Mutating a nanobody against phosphoribosyl-ATP pyrophosphatase

The target is phosphoribosyl-ATP pyrophosphatase from Burkholderia pseudomallei.

Target sequence: MTQSTTEDTLLRLAAVIDSRKGGDPEQSYVSRLFHKGDDAILKKIGEEATEVVLAAKDVRQGGAPSALVGEVADLWFHCLVALSHFDLSPADVIAELERREGMSGIEEKALRKRREREENGG

Starting nanobody, numbered sequentially along its chain: QVQLQESGGGLVQAGGSLRLSCTTSGFLLDLFVFSWFRQAPGEEREFVGRISWVLGSIRYADSVKGRFTISRDNAKNTFYLQMNSLKTEDTAVYYCAARELGRKPDYWGQGTQVTVSS

Predicted starting complex, target first:
């Protein structure tokens, strides 16, 4: 339930973001980003990534950990906007991460089996 | 631009109830998080509760759980803080705040005074 709820939350947010494509830039920040184009969206990602770094350093100096969570949330939000702009979703990112885990394991197992054959045949 | 206006504050006896309103101006608000805060004289501003449109979550501070309820009326662009079983320690200026997801500036109302007399 908790894992499903968390993934559902990201997918719901992505869907609302998608719905802002072609919307009124005066009525929605996300519609304004889409109207300005991909360079504006990508600039926000760079800015928020920098804010994450600054917030993390602040936590080390006694700053509020909740500030770091806030900056990461802002970064994730703009990454969702970028994915939507290119007709992708957070599901695509999760699928890629899952592929990397499976591919690495399969490749390692296949390489080990090949080594075993070469040693025994030799 | 988003504008927030609180109303419904006043003087009430302990054990009584008040309903605060926060009226918002007409933007697409479903990517906003709305919060109530309060500040008693000489104290830090205290979180009271929060509602997120898109995330569907409502959260309350432990000090008000079971006594305060946040709700909304989309037709009126208004969200509410229903305060029941009021105590003298609930006396404070209550602020409505809003934050658009993905942006830094919070929008704040000017506050409404709630005074709970014994």
């Amino acid at each position: 339930m908790t894992q499903s709820t968390t993934e559902d939350t990201l997918l719901r947010l992505a869907a609302v973001i998608d719905s802002r494509k072609g919307g009124d830039p005066e009525q929605s920040y996300v519609s304004r980003l889409f109207h300005k184009g991909d360079d504006a969206i990508l600039k926000k990602i760079g800015e928020e990534a920098t804010e994450v770094v600054l917030a993390a350093k602040d936590v080390r100096q006694g700053g509020a950990p909740s500030a770091l969570v806030g900056e990461v949330a802002d970064l994730w939000f703009h990454c969702l906007v970028a994915l939507s702009h290119f007709d992708l979703s957070p599901a695509d990112v999760i699928a890629e991460l899952e592929r990397r885990e499976g591919m690495s394991g399969i490749e390692e197992k296949a390489l080990r089996k090949r080594r075993e054959r070469e040693e025994n045949g030799g | 631009q988003v504008q927030l206006q609180e109303s419904g504050g006043g003087l009430v006896q302990a054990g009584g109830s008040l309903r605060l309103s926060c009226t918002t101006s007409g933007f697409l608000l479903d990517l906003f998080v709305f919060s109530w805060f309060r500040q008693a004289p000489g104290e830090e501003r205290e979180f009271v509760g929060r509602i997120s449109w898109v995330l569907g979550s409502i959260r309350y501070a432990d000090s008000v759980k079971g006594r305060f309820t946040i709700s909304r009326d989309n037709a009126k662009n208004t969200f509410y803080l229903q305060m029941n079983s009021l105590k003298t320690e609930d006396t404070a200026v209550y602020y409505c705040a809003a934050r658009e997801l993905g942006r830094k500036p919070d929008y704040w109302g000017q506050g409404t005074q709630v005074t709970v007399s014994s």

All structures, and all gains, losses and ties in binding, are computed rather than measured.

For the binder in complex with the target, Gly102→Phe with Arg103→Lys is predicted to reduce affinity. In the starting design's CDR3, Gly102 grazes the target's Tyr29, Asp74, Phe77 and His78, while Arg103 rests against Tyr29. The variant cannot be placed reliably, but a phenyl ring may crowd a space that suits glycine. The starting design remains the incumbent, the best so far.

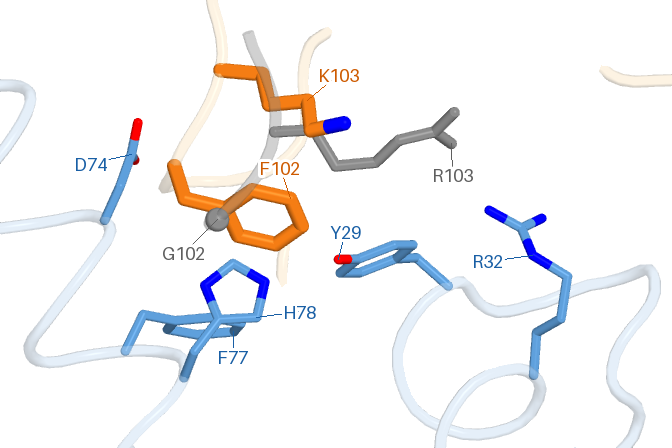
Gly102→Phe and Arg103→Lys near target Tyr29, Arg32 and Phe77, with old side chains gray, new ones orange and target residues blue. Dashes in these pictures mark polar contacts in a single prediction; the discussion ignores those that don't recur across predictions.

With Leu101→Val and Gly102→Gln, modelled binding comes out weaker than for the incumbent. Leu101 in CDR3 normally lies against the target's Phe77. No dependable structure emerges, though the shorter valine might reach that ring poorly, and glutamine again adds bulk at 102.

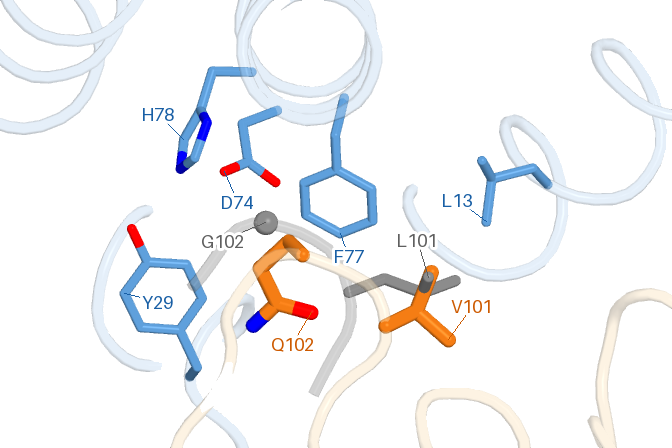
Leu101→Val and Gly102→Gln near target Leu13, Tyr29, Asp74, Phe77 and His78.

Leu28→Asp and Gly56→Arg, when placed in the incumbent, favorably shift predicted binding. In CDR1, Asp28 keeps leucine's packing against target Arg20 and its backbone hydrogen bond with target Gln27. It adds a salt bridge to Arg20 and a hydrogen bond to target Ser28, so a carboxylate seems well matched to this polar patch. In CDR2, Arg56 reaches target Arg12 despite their like charges, where glycine had no steady contact. Binder Glu100 loses its hydrogen bond to the target's Tyr29 backbone. Either mutation could supply the gain, and both are carried forward.

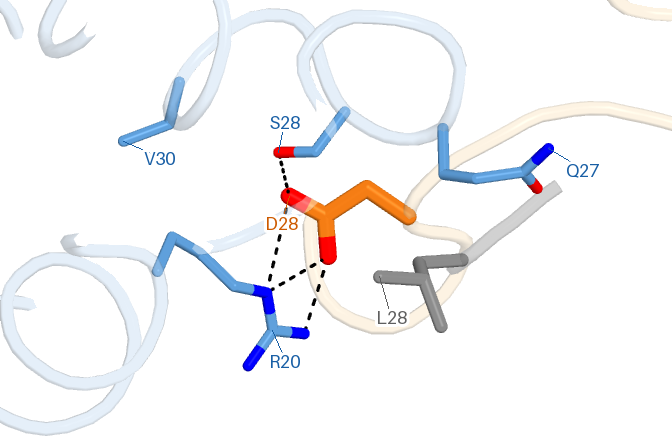
Leu28→Asp beside target Arg20, Gln27, Ser28 and Val30.

Introduced into this binder, Trp53→Ile with Arg103→Gln is a neutral change for computed binding. Position 53 in CDR2 has no lasting target contact either way. Gln103 still lies against target Tyr29 and removes a positive charge near target Arg32, while binder Phe27 loses its packing with target Glu26. The incumbent stays.

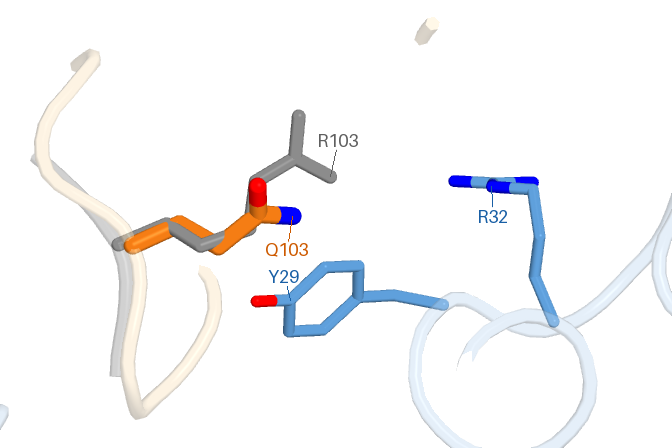
Arg103→Gln beside target Tyr29 and Arg32.

Phe27→Met and Arg103→Leu leave the nanobody a roughly equal binder in the prediction. Phe27 in CDR1 lies against the target's Glu26 and Gln27, whereas methionine only brushes Gln27. Leu103 preserves the contact with target Tyr29, suggesting that this ring accepts quite different partners. Neither mutation is kept.

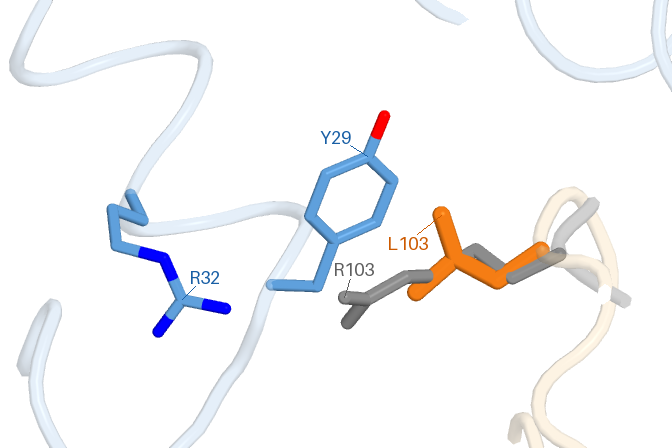
Arg103→Leu beside target Tyr29 and Arg32.

In the modelled complex, Asp28→Asn with Leu55→Pro is a strongly affinity-reducing change. The variant's position is uncertain, so its contacts are unknown. Asparagine lacks the charge for a salt bridge to target Arg20, and proline could distort CDR2 where Leu55 meets target Thr9. Either could account for the loss.

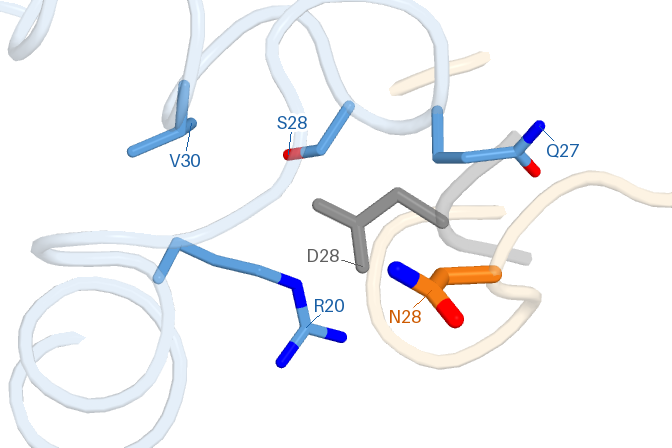
Asp28→Asn beside target Arg20, Gln27 and Ser28.

With Phe32→Ser and Arg103→Gln, predicted binding comes out stronger than for the incumbent. Position 32 in CDR1 makes no steady target contact before or after. Gln103 stays against target Tyr29 without a like charge near Arg32. Binder Glu100 regains its hydrogen bond to the Tyr29 backbone, while binder Phe27 loses its packing against target Glu26 and Gln27. Gln103 brought no net gain alongside Ile53, so the accompanying mutation appears to matter, perhaps through loop shape. Ser32 and Gln103 both join the incumbent.

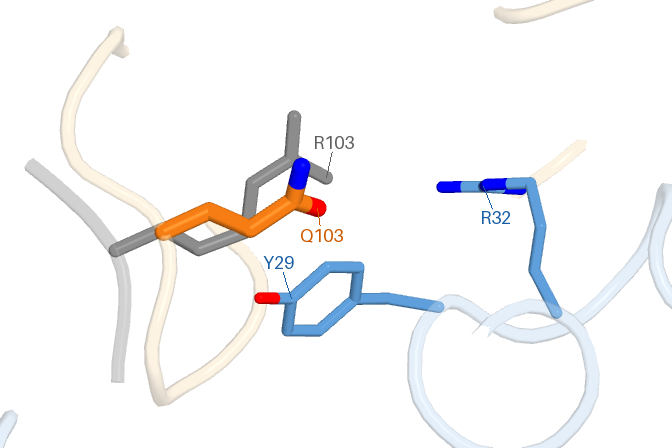
Arg103→Gln with target Tyr29 and Arg32.

Gly26→Lys and Gly102→Lys, when placed in the incumbent, shift computed binding very unfavorably. Lys26 in CDR1 turns a glancing contact into a salt bridge with target Glu26 and a backbone hydrogen bond to Gln27, and Lys102 presses against target Tyr29 and Phe77. Elsewhere in CDR3, however, Glu100 loses its hydrogen bond to Tyr29, Gln103 its packing there, and Lys104 its salt bridge to target Glu48. A long side chain at 102 may gain contacts by displacing its neighbors.

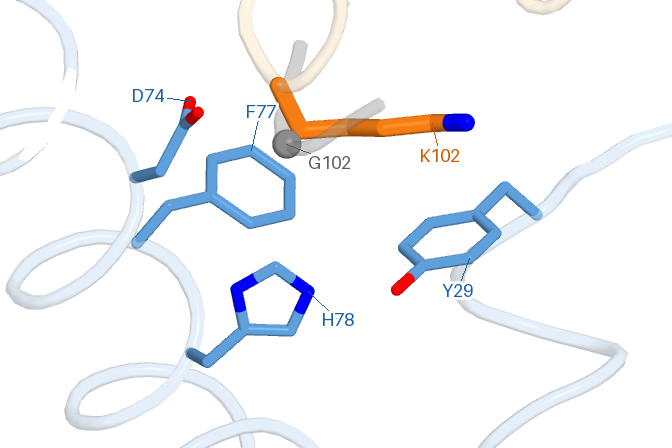
Gly102→Lys among target Tyr29, Asp74, Phe77 and His78.

Introduced into the same binder, Gly26→Leu with Gly102→Lys is a large setback for predicted binding. No trustworthy arrangement of the complex results. All four variants replacing Gly102 have lost ground, which suggests there is little room against the target's helices, although each carries a second mutation.

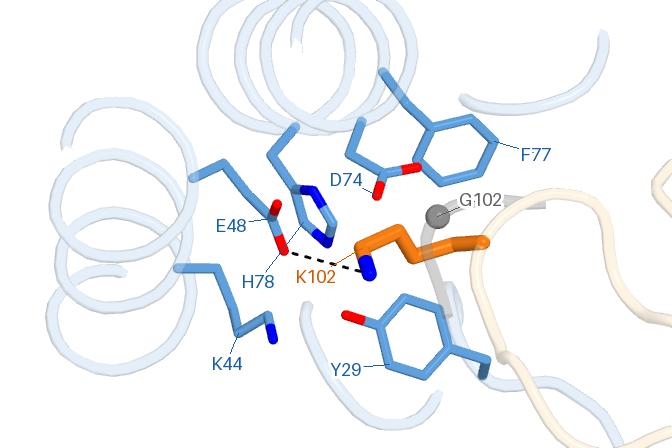
Gly102→Lys near target Tyr29, Lys44, Glu48, Asp74 and Phe77.

Val54→Gln and Leu101→Ile are expected to leave the nanobody a much weaker binder. Val54 in CDR2 sits against the target's helical Arg12, Leu13 and Val16, with a backbone hydrogen bond to Arg12. Glutamine loses that bond and the Leu13 contact, plausibly because it is too long and polar for this largely hydrophobic surface. Ile101 still meets target Phe77, but its different branching may also contribute.

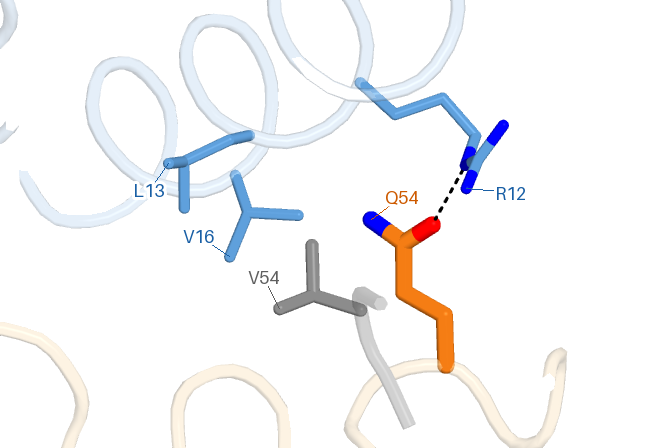
Val54→Gln against target Arg12, Leu13 and Val16.

For the binder in complex with the target, Ser52→Ile with Pro105→Glu is computed to enhance affinity. Neither position, in CDR2 and CDR3 respectively, holds a steady target contact before or after, so direct contacts do not explain the gain. Binder Leu55 recovers its packing against target Thr9, hinting at an effect on loop conformation. Both mutations are carried forward.

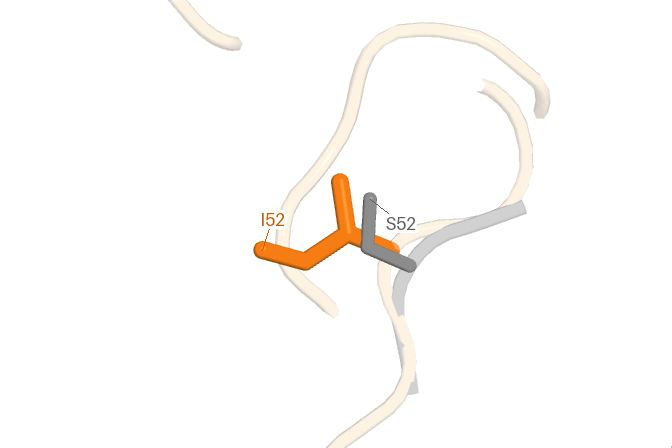
Ser52→Ile, with no target residue near enough to draw.

With Asp28→His and Leu55→Tyr, modelled binding comes out far weaker than for the incumbent. The variant has no reliable placement. Histidine cannot replace the negative charge facing target Arg20, and tyrosine may be too bulky beside target Thr9.

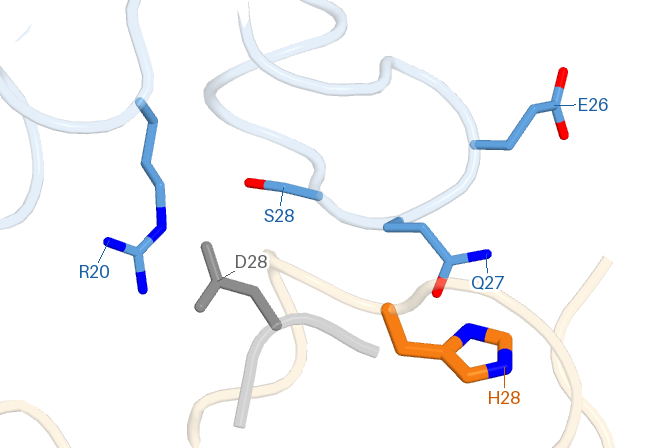
Asp28→His, overlaid on the incumbent's pose, near target Arg20, Glu26, Gln27 and Ser28.

Asp28→Leu and Gln103→Glu, when placed in the incumbent, shift predicted binding sharply for the worse. Leu28 touches the target's Arg20, Gln27 and Ser28 but forfeits the salt bridge and both hydrogen bonds. Glu103 stays on target Tyr29 and gains a salt bridge to target Arg32, and binder Leu31 gains contact with Arg20. These additions apparently cannot replace the polar network around Asp28.

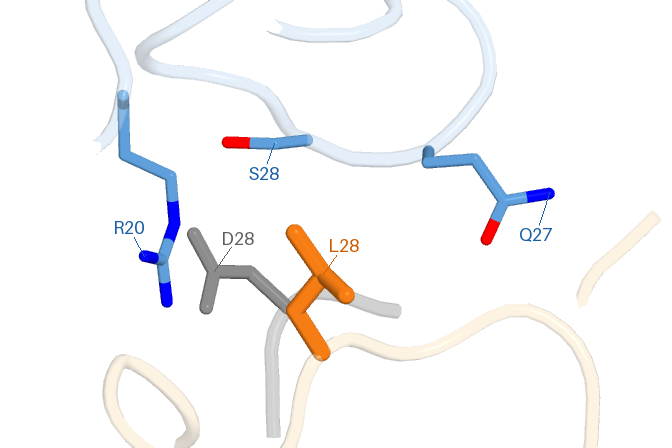
Asp28→Leu beside target Arg20, Gln27 and Ser28.

Introduced into this binder, Asp28→Gly with Gln103→Met is a major setback for computed binding. Gly28 keeps only the backbone hydrogen bond with target Gln27, losing target Arg20 and Ser28. Met103 lies against target Tyr29 as glutamine does, so the missing carboxylate is the likelier cause.

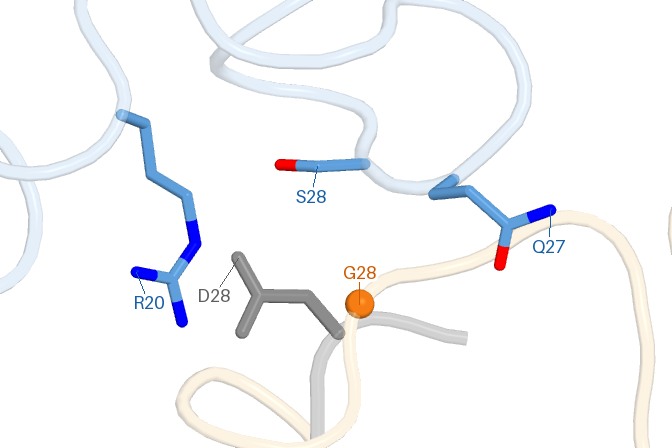
Asp28→Gly beside target Arg20, Gln27 and Ser28.

Glu100→Phe and Lys104→Arg leave the nanobody a weaker binder in the prediction. Phe100 still touches target Tyr29 but loses the hydrogen bond to its backbone and the contact with target Ser28. Lys104 bridges the target's Glu48, Glu71 and Asp74, whereas arginine engages only the latter two. Lysine's compact charged tip may fit this acidic cluster better.

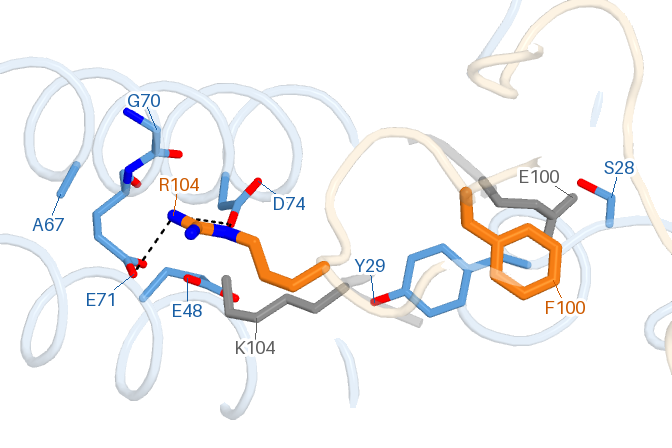
Glu100→Phe and Lys104→Arg near target Ser28, Tyr29, Glu48, Glu71 and Asp74.

In the modelled complex, Ile52→Ala with Gln103→Met is an affinity-reducing change. Met103 retains contact with target Tyr29, and position 52 still has no steady partner, but binder Leu55 slips off target Thr9. This fits the idea that Ile52 supports CDR2 indirectly, without proving it.

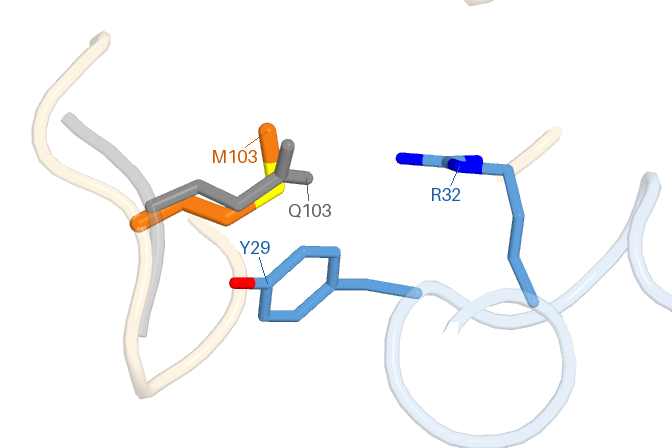
Gln103→Met beside target Tyr29 and Arg32.

With Gly26→Val and Arg56→Gly, predicted binding comes out weaker than for the incumbent. Gly26 by now makes a backbone hydrogen bond to target Gln27, whereas valine only skims target Glu26 and Gln27. Gly56 gives up the packing against target Arg12, and binder Glu100 loses its packing against target Tyr29. Any of these losses may contribute, and the incumbent stays.

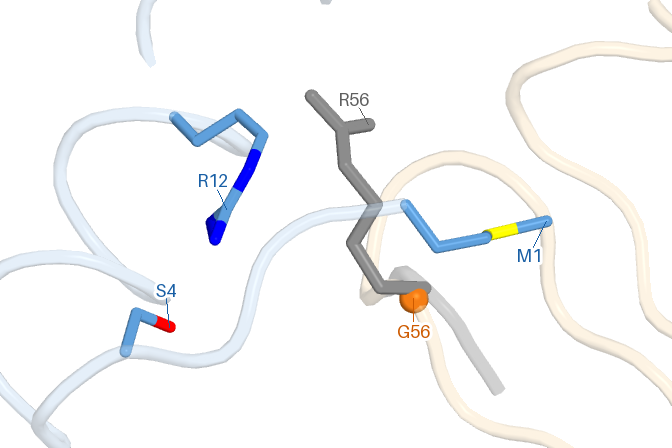
Arg56→Gly near target Met1, Ser4 and Arg12.

The best design carries Leu28→Asp, Phe32→Ser, Ser52→Ile, Gly56→Arg, Arg103→Gln and Pro105→Glu. It is predicted to bind far better than the starting nanobody, and its interface is modelled with confidence.

Final sequence: QVQLQESGGGLVQAGGSLRLSCTTSGFDLDLSVFSWFRQAPGEEREFVGRIIWVLRSIRYADSVKGRFTISRDNAKNTFYLQMNSLKTEDTAVYYCAARELGQKEDYWGQGTQVTVSS

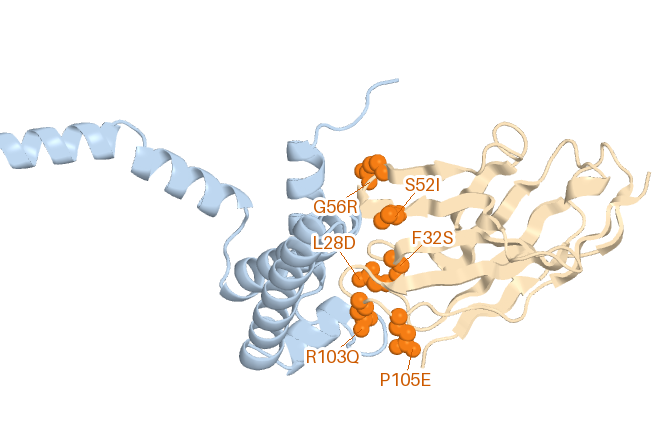
The final complex, with the target pale blue, the binder pale orange and the mutated side chains as orange spheres.

The predictions favor a binder that complements two charged patches. Binder Asp28 and Asp30 pair with target Arg20, with Asp28 also hydrogen bonding to the target's Gln27 and Ser28, while binder Lys104 meets target Glu48, Glu71 and Asp74. Aliphatic side chains supply much of the packing: binder Leu31 on target Val16 and Val30, Val54 on target Leu13 and Val16, Leu55 on target Thr9, and Leu101 on target Phe77. Binder Glu100 hydrogen bonds to the target's Tyr29 backbone, while many side chains at binder position 103 can lie against that tyrosine. The binder's Ser32, Ile52, Arg56, Gln103 and Glu105 are favored as members of pairs, so their separate worth is unknown.

As far as paired mutations can show, the predictions argue against removing the binder's carboxylate at 28, putting a long polar residue at 54, disturbing Glu100 and Lys104, or replacing the glycines at 26 and especially 102. In these models, a new salt bridge does not pay when established polar contacts are lost along with it.